The binder covers a stretch of β-sheet, with neighbouring helices and loops, on an endonuclease/exonuclease/phosphatase domain-containing protein from Strongyloidea. It is a 69-residue minibinder that pairs two of its strands with the target's. All structures and outcomes here are computed, and none is measured.

Target sequence: MMTICTFNARTLAAKASIEDLMMQARKIRYDVIGLTETRRHRPLSATFDTGEELFLGTCDSRGVGGGGVLVNTNLAMNIDFFEQLTTRIGRLRLRRCGSTPAVTVFIAYAPTSSYDEDEI

Starting binder: MEIELDAKNRVAVVNGKKVKLPKSSSESEFAENIRKAIESVLGEPVIVILPSPKDGGKFIRFEVDPKLN

Predicted complex (target, then binder):
Amino acid sequence: MMTICTFNARTLAAKASIEDLMMQARKIRYDVIGLTETRRHRPLSATFDTGEELFLGTCDSRGVGGGGVLVNTNLAMNIDFFEQLTTRIGRLRLRRCGSTPAVTVFIAYAPTSSYDEDEI
Amino acid sequence: MEIELDAKNRVAVVNGKKVKLPKSSSESEFAENIRKAIESVLGEPVIVILPSPKDGGKFIRFEVDPKLN
């Protein structure tokens, strides 16, 4: 079983915002956190002293959106890659580890609802 | 790889292949429809996470069995 969380960060543009995220994340149980609304203009890859790995992509030209993923220490050695496919979609590949099969996780995020209730 | 989501027209484009998305009534149903669409083109199980812009500042947690995907 793998524990997945989602989190709308509102911004991860500043170091202080990333530190706040890490303080909050360390209080909960997770393996992977999908992040949205990071609002970064440059990508970021970070490894923390406690072993977590953070990958942040970029927002669009208007500063809207941006996404990423936070991988907990127990899975950090299994990371094959993280790739931002669009400003709205990221892909995380975790390689096989023991009895756990290799897995691809897509983090898809929209600045508004990705569906229209009027169409239902 | 290439992926595009067109929620208004209910189409996912995965590596140039258009896949029609069924109507959905919830974000979790929409995420499952996207997951199926990606899986159908790639031929392998995938997990899709769809963080909501409405849920700022909250951790939404769920369990996934990677052996079943």

Each variant is built on and compared with the parent, the best design up to that point. Replacements are always in the binder.

I3K+F59Y changes two hydrophobic residues: strand residue I3 touches target L85, I89 and F106, while loop residue F59 sits among target F7, L21, Q24, A25, I28 and I33. The predicted result is a loss of affinity. The variant cannot be placed reliably on the target, so its contacts are unknown. Either added polar group could be a poor match for these oily surfaces.

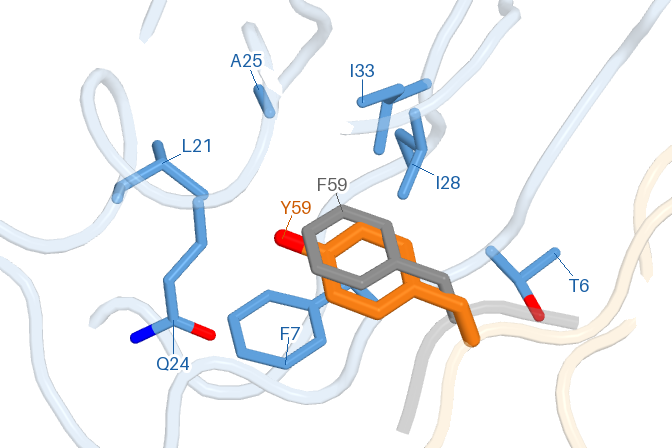
F59Y near target F7, L21 and I28, with the old side chain gray, the new one orange and target residues blue. Throughout, dashed lines are the polar contacts of just the one model drawn; the text counts only contacts that most of the models share.

F59L alone puts a smaller side chain in the pocket around target F7. Modelled binding moves neither up nor down. Leucine keeps target F7, Q24, I28 and I33 but loses L21 and A25, suggesting that partial hydrophobic filling is enough.

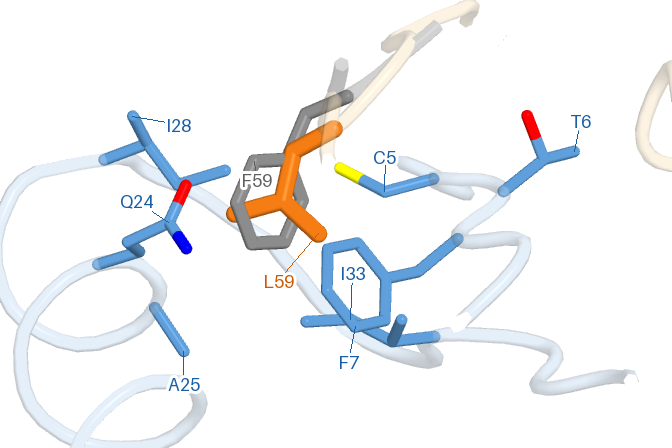
F59L beside target F7, Q24, I28 and I33.

P53I+F59R alters the same phenylalanine and a loop proline that touches target P111 and T112 and hydrogen-bonds through its backbone to target N8. Predicted affinity trails the parent's. No dependable bound structure emerges. Burying arginine's charge is a plausible cost, though the proline replacement may contribute.

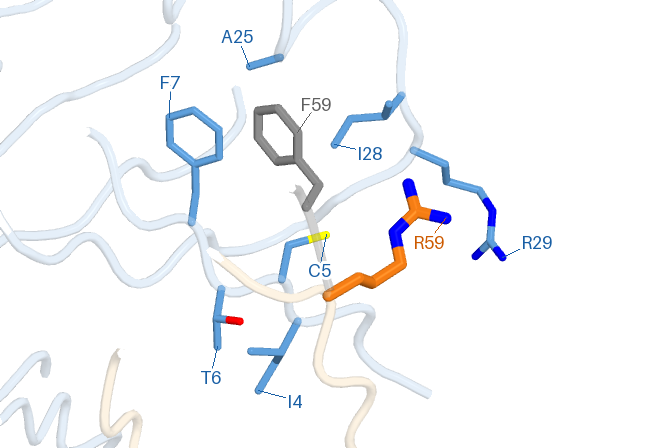
F59R laid onto the parent's pose, near target F7, A25, I28 and R29.

K23R+I60Q changes a loop lysine with no lasting target contact and a strand residue whose backbone pairs with target T6. The binder is predicted to hold the target just as firmly. R23 finds no regular partner, and Q60 keeps the backbone bond, which probably depends little on the side chain.

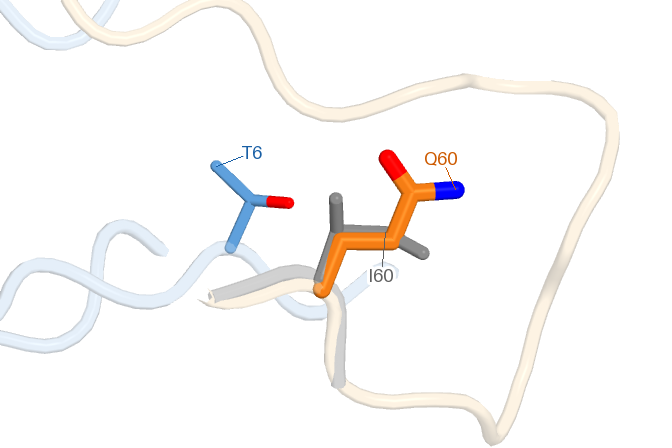
I60Q beside target T6.

I49L reshapes a strand residue that lies against target I4, T6, G34, V105 and I107 and pairs with the backbone of target F106 and A108. Binding is expected to increase, and I49L is carried forward. Leucine keeps all of these except G34. Elsewhere, binder E27 gains a hydrogen bond to target Y115 and a few contacts lapse. Moving the side-chain branch outward may ease the fit, but the contacts do not settle this.

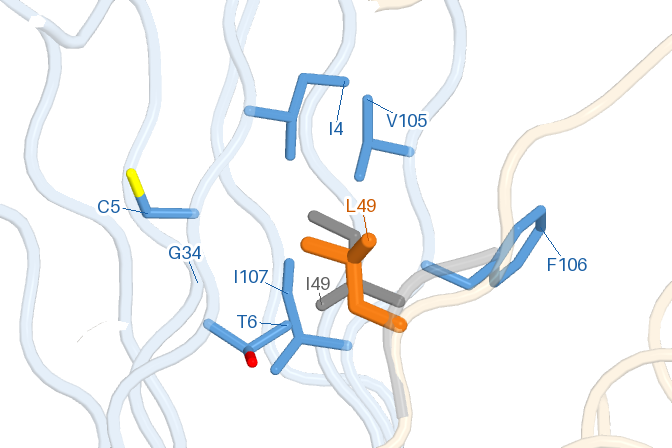
I49L among target I4, T6, V105 and I107.

P51I+S52D replaces a strand proline touching target T6 and T36 and a loop serine that grazes target N8 and Y115. The prediction is an affinity loss. Yet I51 adds backbone bonds to target A108 and A110, and D52 hydrogen-bonds to target T112, although binder E27 loses its new bond. Stripping water from the aspartate might outweigh the gains, but neither replacement is isolated.

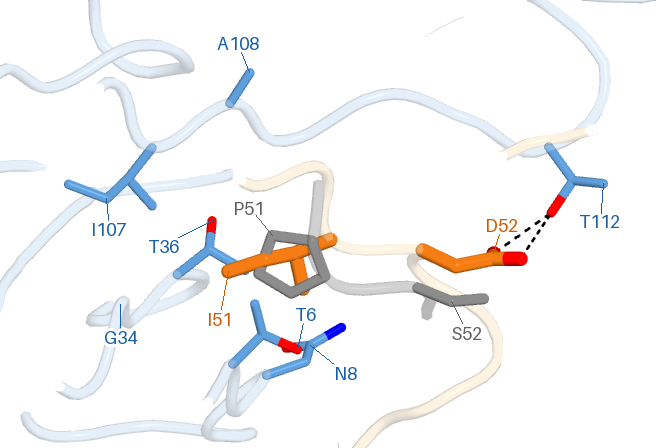
P51I+S52D near target T6, N8, T36, A108 and T112.

I3L+P51T changes that same proline along with I3, which in this parent touches target L85 and I89. Computed binding moves upward, and both replacements join the parent. L3 also reaches target F106, while T51 hydrogen-bonds to target T36 and pairs with the backbone of target A108 and A110. Unlike proline, threonine has a backbone NH to donate, so longer strand pairing is a plausible benefit, though the credit cannot be divided.

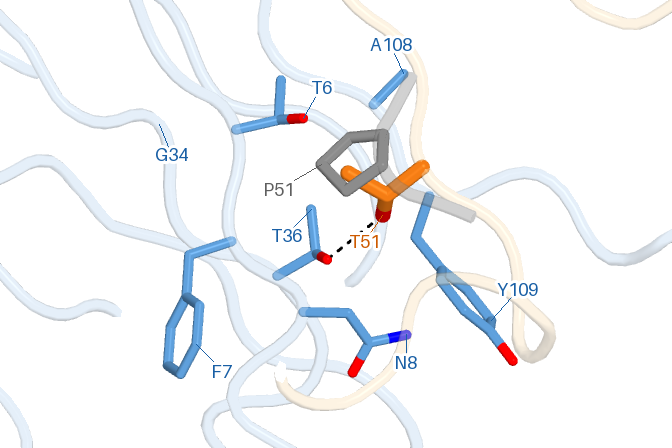
P51T near target T6, T36 and A108.

T51I removes the hydroxyl from a residue that touches target T6 and hydrogen-bonds to target T36. Predicted affinity equals the parent's. Isoleucine retains both backbone bonds and touches target T6, N8 and T36, so the side-chain hydrogen bond appears replaceable. The parent keeps T51.

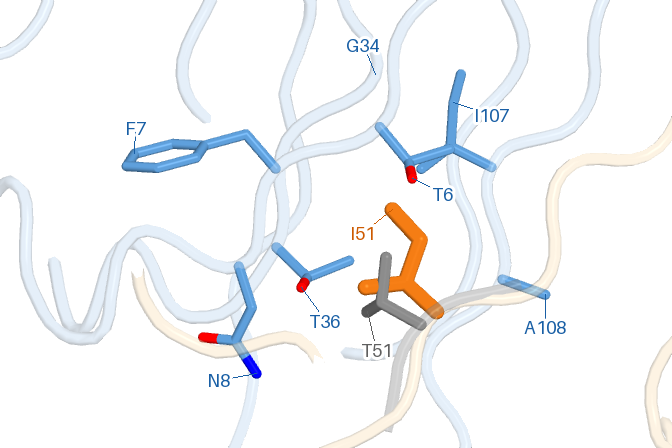
T51I beside target T6, N8 and T36.

K23F+E29P replaces K23, which now forms a salt bridge with target D116, and helix residue E29, which has no regular target partner. The modelled binder holds on as firmly as before. Neither new residue makes a persistent contact, which suggests that the lost salt bridge is worth little.

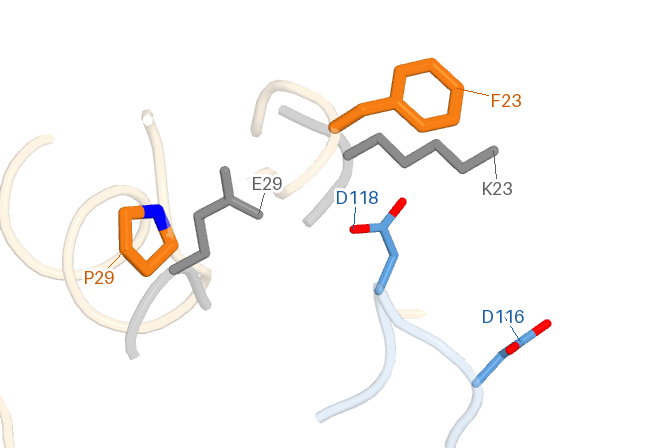
K23F+E29P with target D116 and D118.

T51W+F59Q enlarges the residue beside target T6 and T36 and makes the one in the target's F7 pocket polar. Binding is expected to decrease sharply. W51 keeps the strand pairing and adds target F7 and Y109, but Q59 loses the pocket and only brushes target T6. The vacated pocket is a likely cause, though tryptophan's bulk may also cost something.

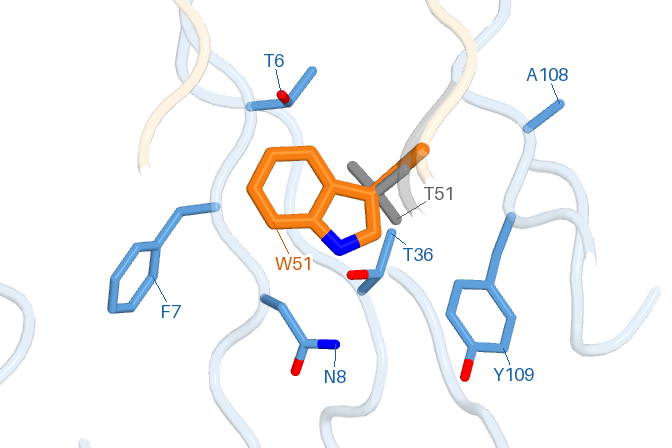
T51W among target T6, F7, N8, T36 and Y109.

S26D adds charge to a loop residue that only skims target Y115. The predicted result is parity. Aspartate stays just as peripheral, and new binder contacts elsewhere, with target E117 and I120, bring no evident benefit.

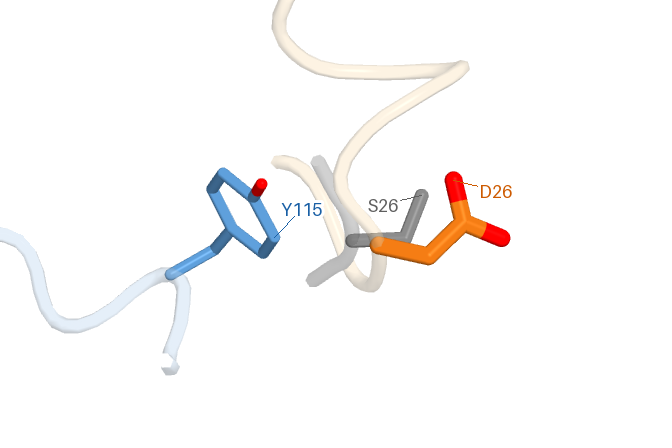
S26D near target Y115.

L50N+T51I changes adjacent strand residues: L50 rests against target A108 and A110, and T51 against target T6 and T36. Modelled binding moves steeply downward. I51 keeps the backbone bonds, but N50 hardly reaches the target. Because T51I alone is neutral on this parent, L50N is the likely cause, presumably by trading hydrophobic contact for a poorly partnered amide.

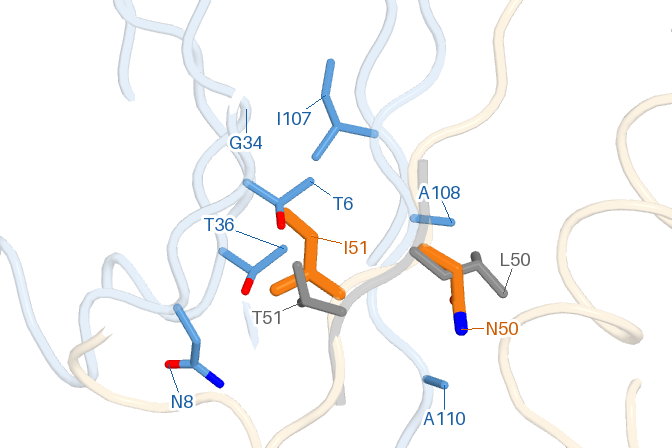
L50N+T51I near target T6, T36, A108 and A110.

T51M+K67S alters the threonine bonded to target T36 and a loop lysine touching target S99. Predicted affinity falls short of the parent's. M51 keeps the backbone pairing and reaches target F7 and G34 but lacks the hydrogen bond to T36, while S67 touches target P101. Isoleucine gives up that bond without penalty, so methionine's length or the lysine replacement is the likelier cost.

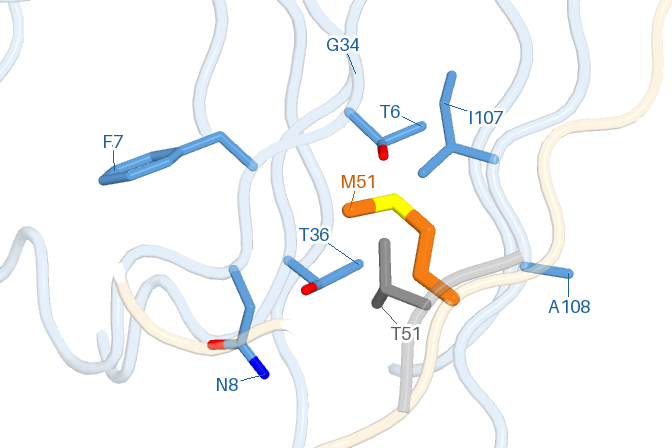
T51M among target T6, F7, G34 and T36.

G56E gives a side chain to a loop glycine whose backbone hydrogen-bonds to target R10. The binder is predicted to hold the target far more firmly, and G56E enters the parent. E56 lies against target R10 and forms a salt bridge with it, while binder L49 and T51 gain contacts with target I107 and N8, respectively. Charge pairing, added contact or a less flexible loop could each contribute.

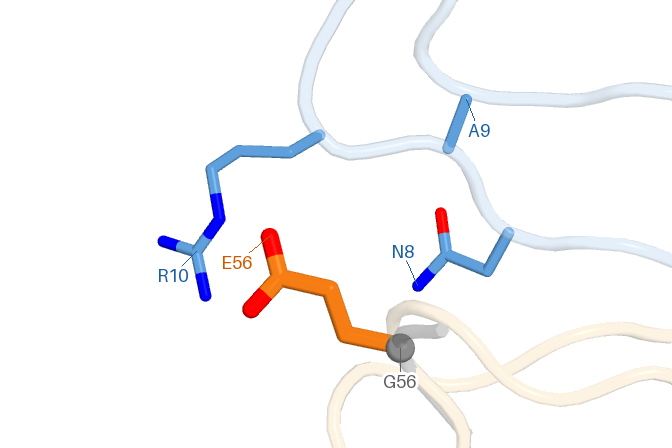
G56E beside target N8, A9 and R10.

S26D+E56K changes the serine near target Y115 and reverses the charge paired with target R10. Binding is expected to stay level. K56 loses the salt bridge and sits near the like charges of target R10 and R39. Since S26D is neutral on the earlier parent, this argues against charge pairing as the source of the G56E gain. Replacing glycine with a long side chain, perhaps steadying the loop, fits both results.

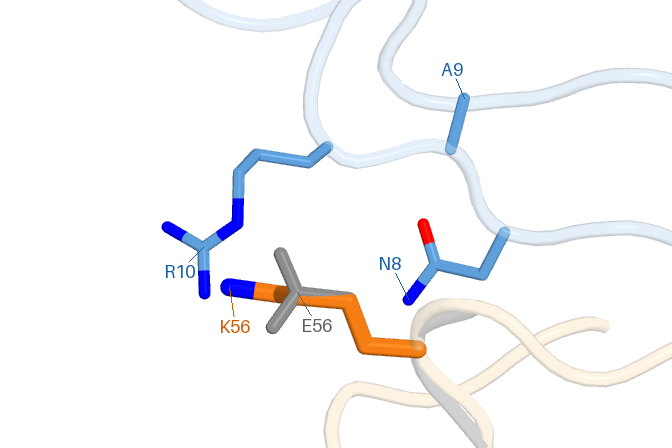
E56K beside target N8, A9 and R10.

G57W enlarges the next loop glycine, whose backbone pairs with target N8. The prediction is a large affinity loss. The binder's pose shifts, and W57 meets target C5, F7, L21, Q24, I28 and I33 instead of bonding to N8. This is mostly the pocket used by binder F59, so tryptophan probably competes for it and pulls the loop out of position.

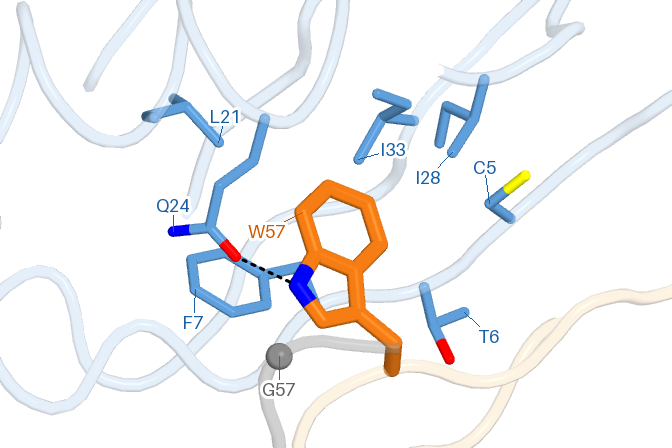
G57W near target F7, L21, Q24 and I28, with the old binder laid onto the new pose.

K58R changes a loop residue in faint contact with target T6, F7 and N8. Computed binding moves in neither direction. Arginine is just as loosely engaged, as might be expected of a charge-preserving replacement at a marginal position.

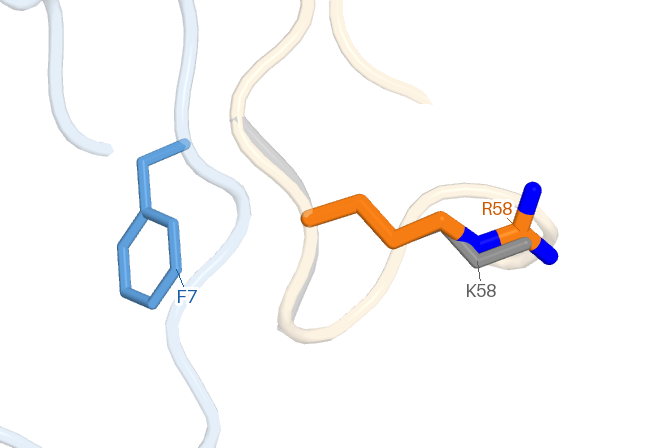
K58R near target F7.

D55S+V64W replaces a loop aspartate that grazes target N8 and a strand valine that touches target I4 and pairs with the backbone of target M2. Predicted affinity trails the parent's by a wide margin. S55 remains marginal, while W64 keeps valine's contacts and adds side-chain contact with target M2 and V103. Crowding by tryptophan may be responsible, although D55S is not ruled out.

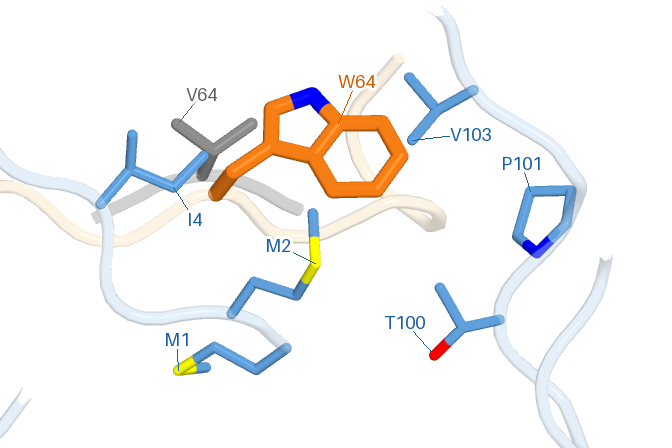
V64W among target M2, I4, P101 and V103.

The best design overall is I3L+I49L+P51T+G56E. It is predicted to bind far better than the starting binder, and its interface is modelled with confidence.

Final binder: MELELDAKNRVAVVNGKKVKLPKSSSESEFAENIRKAIESVLGEPVIVLLTSPKDEGKFIRFEVDPKLN

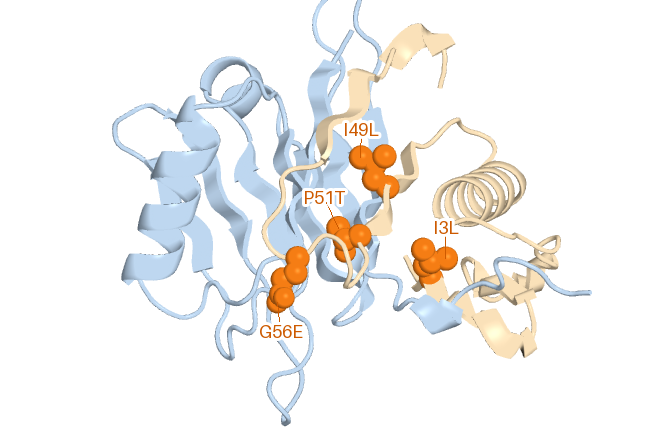
The final complex, with the target pale blue, the binder pale orange and the side chains of I3L+I49L+P51T+G56E as orange spheres.

The predictions favor a binder built on backbone pairing, with positions 47, 49 and 51 running along target T104 to A110, and positions 57, 60, 62 and 64 along target M2 to N8. Moderately sized side chains suit this framework: leucine over isoleucine at 49, hydrophobic leucine at 50, threonine or isoleucine at 51, and valine at 64. Position 59 does well with phenylalanine or leucine in the pocket around target F7 and I28, and leucine at 3 covers target I89 and F106. In the loop beside target R10, position 56 favors a long side chain of either charge over glycine, while 57 is best left as glycine. Binder positions 23, 26, 29, 58 and 60 tolerate the replacements tried.

The clearest things to avoid are asparagine at 50 and tryptophan at 57. More polar or charged residues at 3 and 59, aspartate at 52, and long or bulky side chains at 51 and 64 also accompany predicted losses, though only in paired replacements.